Interviewer: How does a small protein hold on to a site that combines greasy helical surface, a strand offering backbone hydrogen bonds, and scattered charges? The target is an acyl-CoA ligase from Sphingomonadaceae, and the design is a 71-residue minibinder.

Target sequence: MKLSDPLFGDVELRPIDHVLLRGNPTHPALDGRSGCHDFSELEQALARLAGWLAGFGLERGARVASWIAKGPVAALMPLAAPRAGLVHVPINPLLKHAQVAHILSDSGAALLIGTAARLDTLGEGDVPSGCHLHPEGDAAAAMRGGRG

Starting binder: EEFLRALLEQVEVTVRPTTNPDIAVVRFFSEDLGIDAEKYVNAEDFDEDDEEDLLEALEMVQGDLIDYLQQ

Co-folded model of the target and the binder:
């Protein structure tokens, strides 16, 4: 257990404490459908995704962009990236390659996670030389503890 | 909605322009909540002094998690 916050009145508000939102499973009074095993599975998925991101060895504050549709990866990236010391750059999945290219250039993103179909729309001129592309499936596999 | 409004009160919000005058960037940051995101927005449709625009941008950043947990 880390000594991250000695103030007992302010519960440690890490990304996983975010599941204390309405309907969250951290208290016994919550709906049984969202019980402790769902909470534990979410925490593990988040930790795995953050670890996967940290494994790239990026500088603290580097940008990781996500250009994907709604789903487990999209849901956890906003929490996983900050946990890995990164800044999340969510990209509207409806944007076209030129708009995405501008975002990557402006943000200086070191990493772009996208669906294979979306990544295929990017030409070499759309991706800055310092930005590496990864299909969403790699992130999803990491979340599951995946043997890819 | 009331959750997003409460969240907005606890995050630091900064807005910066890009080289494209039609596009701006809204950064939402809270070390305590573990939030650090930059949302690219259409500058024409976004007023940084308008709470409703801020809530809409924040919803785009965090709304997917809420939907995921409510399934």
């Amino acid at each position: 257990m880390k000594l991250s916050d000695p103030l007992f009145g302010d519960v440690e508000l890490r990304p996983i404490d975010h599941v204390l939102l309405r309907g969250n499973p951290t208290h016994p009074a919550l709906d049984g459908r969202s019980g402790c095993h769902d909470f534990s599975e979410l925490e593990q998925a988040l930790a795995r995704l953050a670890g996967w991101l940290a494994g790239f060895g990026l500088e603290r504050g580097a940008r990781v962009a996500s250009w994907i549709a709604k789903g487990p990866v999209a849901a956890l990236m906003p929490l996983a990236a900050p946990r890995a010391g990164l800044v999340h750059v969510p990209i509207n999945p409806l944007l076209k390659h030129a708009q995405v290219a501008h975002i990557l250039s402006d943000s200086g993103a070191a990493l772009l996670i996208g669906t294979a179909a979306r990544l295929d729309t990017l030409g070499e001129g759309d991706v800055p030389s310092g930005c590496h592309l990864h299909p969403e499936g790699d992130a999803a596999a990491a979340m599951r503890g995946g043997r890819g | 909605e009331e959750f997003l409004r409460a969240l907005l009160e606890q995050v630091e919000v900064t807005v910066r322009p890009t080289t494209n005058p039609d596009i701006a960037v809204v950064r939402f940051f809270s070390e305590d909540l573990g939030i650090d995101a930059e949302k690219y927005v259409n500058a024409e449709d976004f007023d940084e002094d308008d709470e409703e625009d801020l809530l809409e941008a924040l919803e785009m950043v965090q709304g997917d998690l809420i939907d995921y947990l409510q399934q």

Designer: The binder's third strand pairs with the backbone of target H88, and its second helix lies against target P72 and A75. Binder R16 and D67 form salt bridges with target D106 and K70, respectively. All structures and outcomes here come from comparing computed models, not from measurement. Each trial is judged against the parent, the best design so far.

Interviewer: What does the first mutation, D32E, do?

Designer: Predicted binding is about the same, so the starting design remains the parent. The loop aspartate has no stable partner. Glutamate, one carbon longer, comes near the like-charged target E12 as the binder shifts, which offers no attraction.

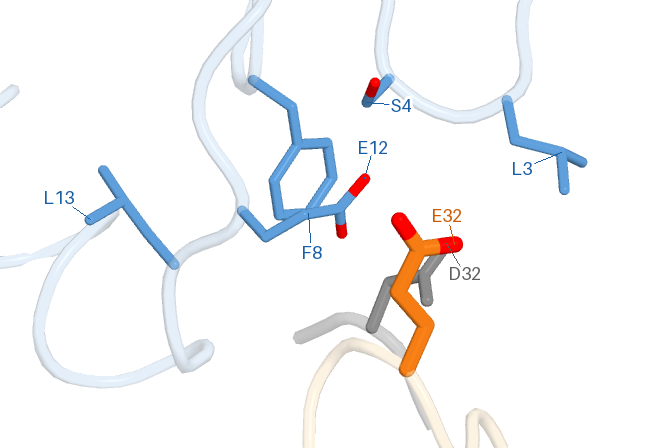
D32E near target F8, E12 and L13, with the old side chain gray, the new one orange and target residues blue. Dashes in these pictures mark polar contacts in a single prediction; a bond that most other predictions lack is treated as absent in the text.

Interviewer: And I35F, on the third strand?

Designer: The calculation has no real preference, and the parent stays. Isoleucine grazes target P82. In a shifted pose the larger ring also reaches target P78 and L79, but all these contacts are glancing, perhaps too light to matter.

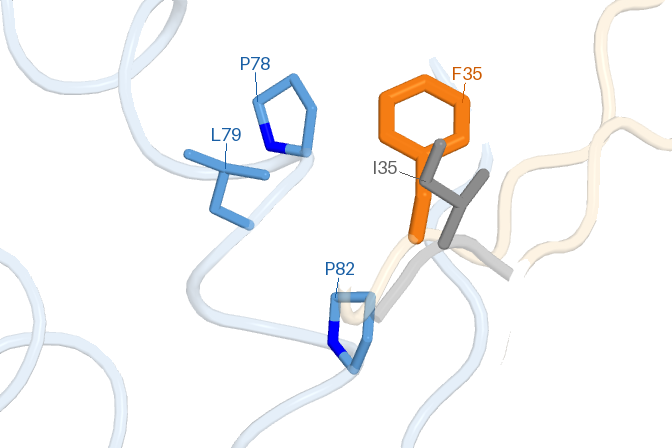
I35F with target P78, L79 and P82.

Interviewer: What about Q62M, in the second helix?

Designer: The modelled interface improves, and this becomes the parent. Glutamine only brushes target P78, whereas methionine settles against it, and binder L65 gains contact with target I16. A flexible nonpolar chain probably suits the proline's hydrocarbon ring better than an amide, which is costly to take out of water.

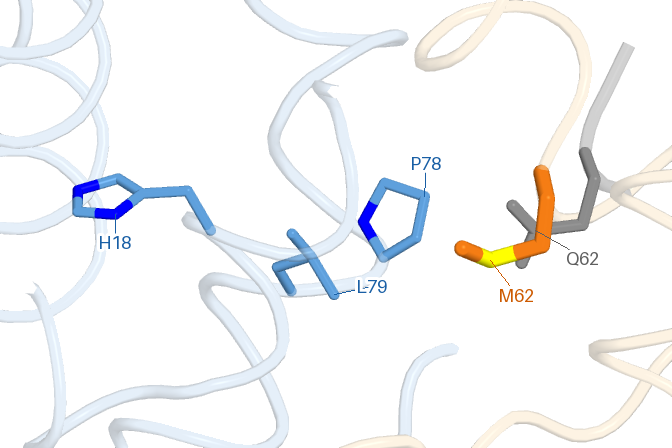
Q62M with target H18, P78 and L79.

Interviewer: How do R16E, T18M and Y68S fare together?

Designer: Predicted binding is far weaker, and none is kept. In the parent, R16 forms a salt bridge with target D106, T18 hydrogen-bonds to target H102, and Y68 covers target P72 and A75. The variant cannot be placed reliably, so its contacts are unknown. Reversing a charge, removing a hydroxyl and losing a ring could each hurt, but their effects cannot be separated.

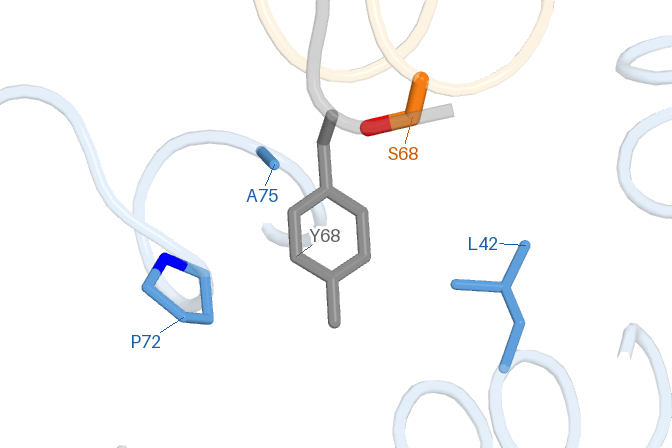
Y68S with target L42, P72 and A75, the variant laid onto the parent's pose.

Interviewer: What comes of E38D, K39M and L69I?

Designer: Expected affinity hardly moves, so the parent stands. Binder D38 keeps the salt bridge to target R63 and the backbone bond to target H88, but loses target V87. M39 rests on target P90, which lysine only skims, and residue 69 trades target I16 and L42 for L20. As the pose shifts, binder F3 moves to target V19, M60 gains target N92, and L65 loses target I16. Gains and losses may cancel.

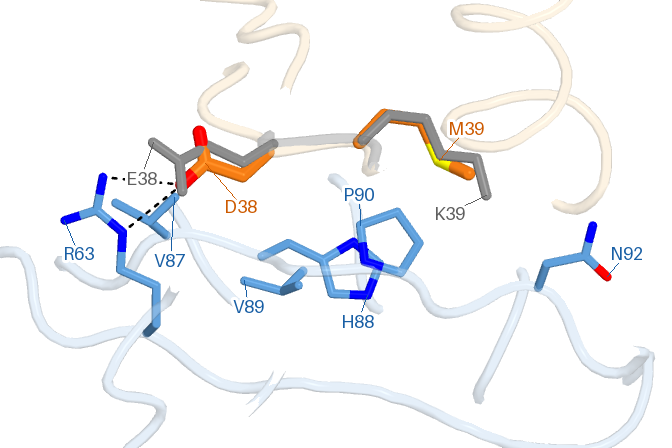
E38D and K39M with target R63, V87, H88, P90 and N92.

Interviewer: Suppose E38D is paired with L65F instead?

Designer: The pair is neither favored nor disfavored by the calculation, and is not carried forward. Aspartate again keeps its polar bonds and gives up target V87. F65 adds target L76 to leucine's partners, target I16, A75 and L79. The binder moves, its A37 meeting target H88 and its F3 leaving target I16. The patch seems to accommodate a ring without clear benefit.

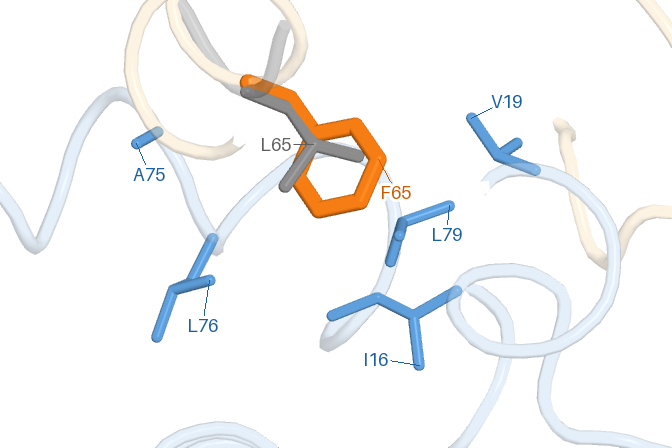
L65F with target I16, V19, A75, L76 and L79.

Interviewer: The next trial combines T18S, I23V and L69I. What happens?

Designer: This design is predicted to bind better, and all three mutations enter the parent. S18 and V23 each shed a carbon while keeping their contacts with target H102, including the hydroxyl's hydrogen bond. I69 only grazes target L42, where leucine sits against target I16 and L42. The visible gain is at binder T19, which now hydrogen-bonds to target D106 through both backbone and side chain. Smaller neighbours may let that loop settle closer, though no single mutation can take the credit.

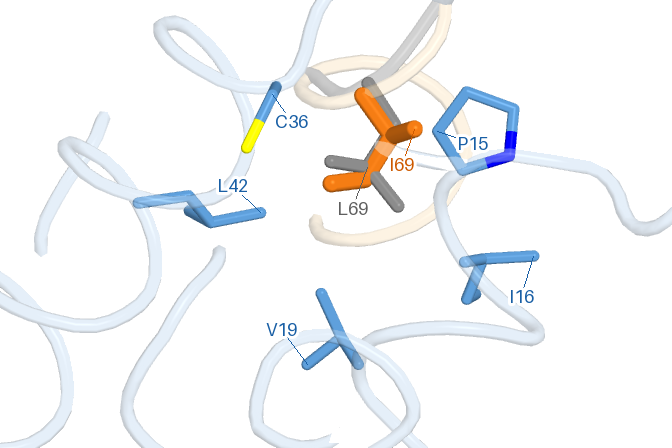
L69I with target I16, V19 and L42.

Interviewer: And F3Y with E38Q?

Designer: The pair is expected to enhance affinity, giving a new parent. In the first helix, residue 3 moves from target L20 to target I16 and D17, a partly polar surface that may suit tyrosine's ring and hydroxyl. Q38 loses the salt bridge to target R63 but retains contact with target V87 and the backbone bond to target H88. The bridge therefore looks dispensable, although either mutation could be responsible for the gain.

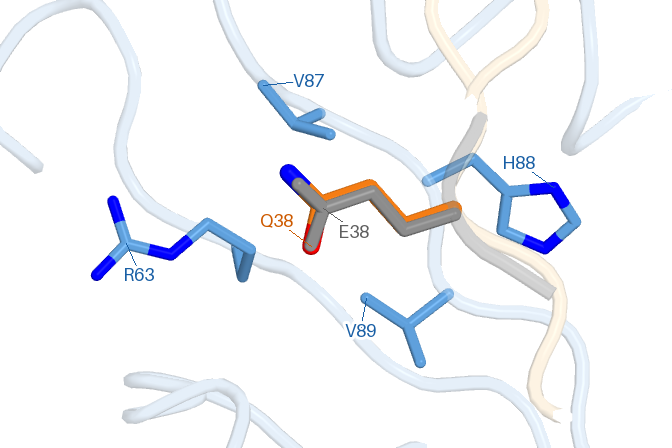
E38Q with target R63, V87, H88 and V89.

Interviewer: What do D32E and K39M do on this parent?

Designer: The modelled interface is about as good as before, and neither is adopted. Residue 32 finds no lasting partner with either side chain. M39 lies against target P90, while binder M60 and V61 pick up target N92 and P90, respectively. The contacts don't explain why this extra packing brings nothing.

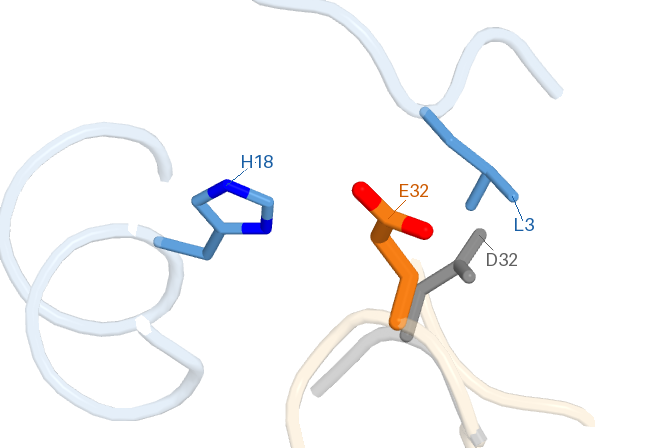
D32E with target L3 and H18.

Interviewer: How about L33V and D36Q?

Designer: They are disfavored by the calculation, so the parent is retained. Loop residue 33 exchanges a light touch on target L79 for firmer contact with target I16. Q36 preserves aspartate's contacts with target P82 and V87 and its backbone bond to target H88, and binder D64 gains target K70. Nothing there clearly accounts for the decline.

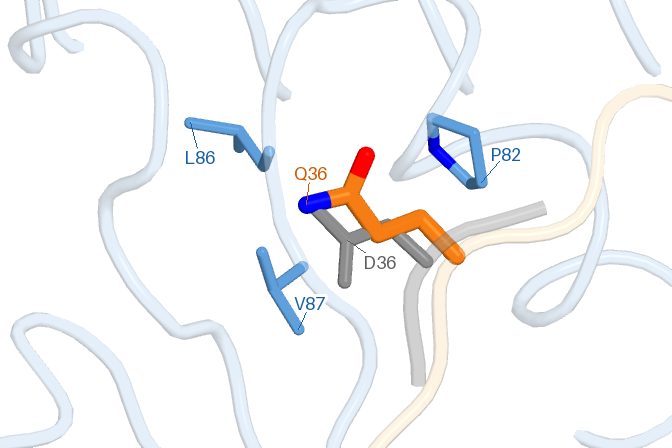
D36Q with target P82, L86 and V87.

Interviewer: What does K39M do alone?

Designer: It leaves predicted binding essentially unchanged, and lysine stays. Where lysine skims target P90 and N92, methionine nestles against the proline, and binder M60 and V61 gain the same contacts as before. More nonpolar contact here apparently earns little.

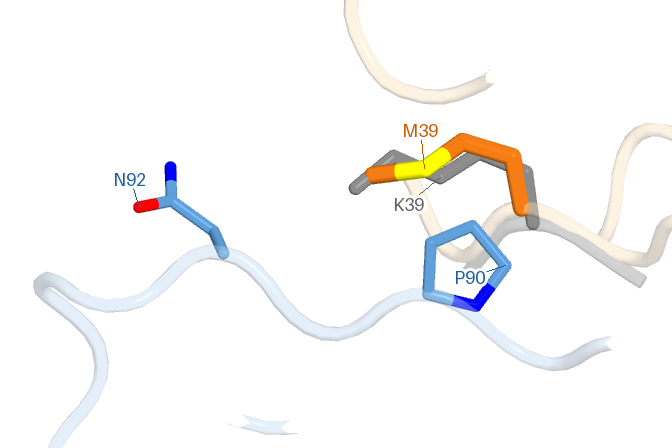
K39M with target P90 and N92.

Interviewer: And the combination of D32E, Q38D and D64P?

Designer: The modelled interface deteriorates, and the set is dropped. E32 merely brushes target L20. Binder D38 swaps contact with target V87 for a salt bridge to target R63, while binder R16 comes near that same positive charge. Binder A37 and M60 gain target H88 and N92. Residue 64 keeps target A74 but loses A75. Proline lacks the backbone NH that helices use for hydrogen bonding, so it may disturb the second helix, though this trial alone cannot show that.

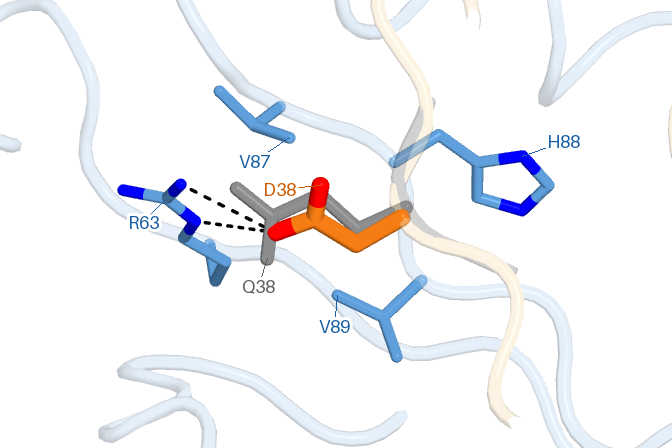
Q38D with target R63, V87, H88 and V89.

Interviewer: What follows from L33G with Q71R?

Designer: That variant is predicted to bind worse, and the parent stays. The pose shifts, and residue 33 goes from grazing target L79 to grazing target P82. The binder's terminal residue 71 has no consistent contact either way. Glycine may loosen the loop, but such sparse contacts leave the cause open.

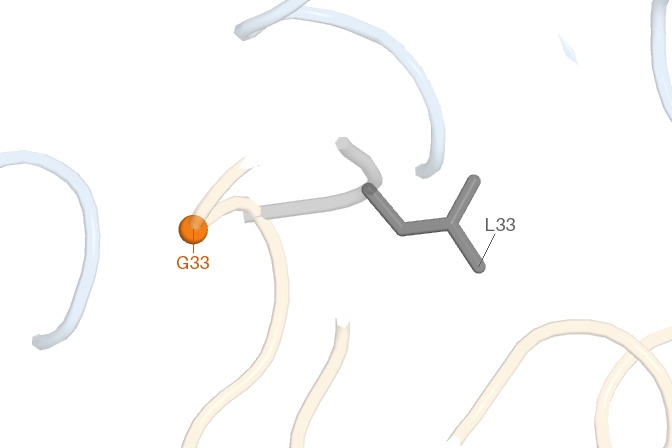
L33G, with the old binder laid onto the new pose and no target residue near enough to draw.

Interviewer: What about Q38D by itself?

Designer: Expected affinity is about level, so glutamine remains. Aspartate keeps the backbone bond to target H88, regains the bridge to target R63 and loses target V87. Binder A37 and M60 again gain contacts, and binder R16 again approaches target R63. That repulsion and the lost packing may offset the gains.

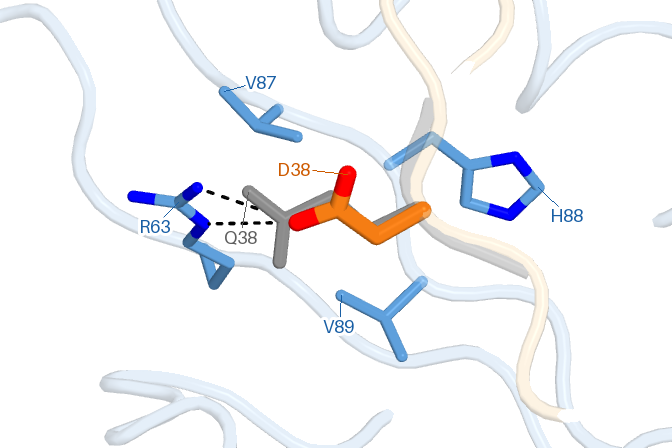
Q38D beside target R63, V87, H88 and V89.

Interviewer: And D32E alone on the current parent?

Designer: The calculation is indifferent, and the mutation is left out. Glutamate just reaches target H18, where aspartate has no regular partner, and binder M60 gains target N92. Since D32E and Q38D are each neutral alone, D64P is the likeliest cause of their earlier joint decline, although a combined effect remains possible.

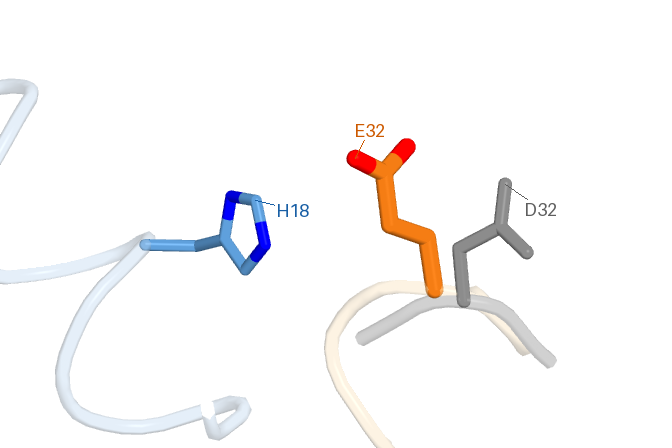
D32E with target H18.

Interviewer: How do A37S, L65M and I69F turn out?

Designer: Together they are expected to reduce affinity, and none is kept. Residue 37 makes only light contacts, with target V87 and H88 before and target P78 and H88 after. M65 holds target A75 and L79 but exchanges target L20 for I16. F69 adds target L76 to L42, and binder D64 gains target K70. The contacts show no obvious cause; a crowding ring or a poorly satisfied serine hydroxyl would be only a guess.

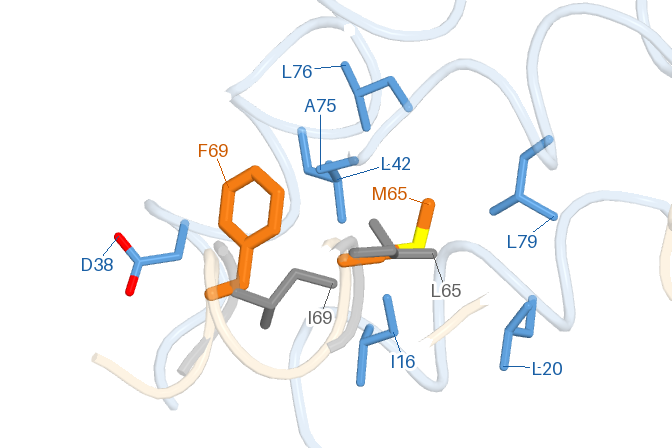
L65M and I69F with target I16, L20, L42, A75, L76 and L79.

Interviewer: Which design is best overall?

Designer: The one carrying F3Y, T18S, I23V, E38Q, Q62M and L69I. Its predicted binding is far stronger than the starting design's, and its interface is modelled with confidence.

Final binder: EEYLRALLEQVEVTVRPSTNPDVAVVRFFSEDLGIDAQKYVNAEDFDEDDEEDLLEALEMVMGDLIDYIQQ

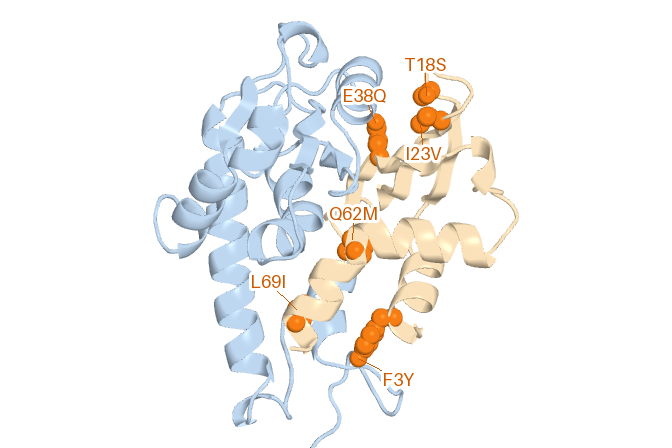
The whole final complex, with the target pale blue, the binder pale orange and side chains that differ from the start as orange spheres.

Interviewer: So what does this target want from a binder?

Designer: The predictions favor three cooperating regions. One is a strand whose residues 36 and 38 bond to the backbone of target H88. Position 38 accepts an amide or an acid, with no need for a salt bridge. Nearby, binder Y40, never varied, lays its ring against target V89 and I103 and hydrogen-bonds to target D106 and S107.

Another is a largely polar grip on target H102 and D106, with a positive charge at binder position 16, small hydroxyl side chains at 18 and 19, and N20 and V23 against the histidine.

The third covers the target's nonpolar surface. Binder M62 meets target P78, the only gain traced to a single mutation. Aliphatic side chains at binder 65 and 69 and tyrosines at 3 and 68 extend the cover, while binder D67 pairs with target K70.

The warnings all come from combined mutations. The predictions argue against changing binder R16, residue 18 and Y68 so drastically at once, and suggest avoiding proline in the second helix and keeping leucine at 33, since both variants that shrink it fare worse. Extra nonpolar contact at binder 35 or 39 brings no predicted gain, so where a greasy side chain lands seems to matter more than how much it touches.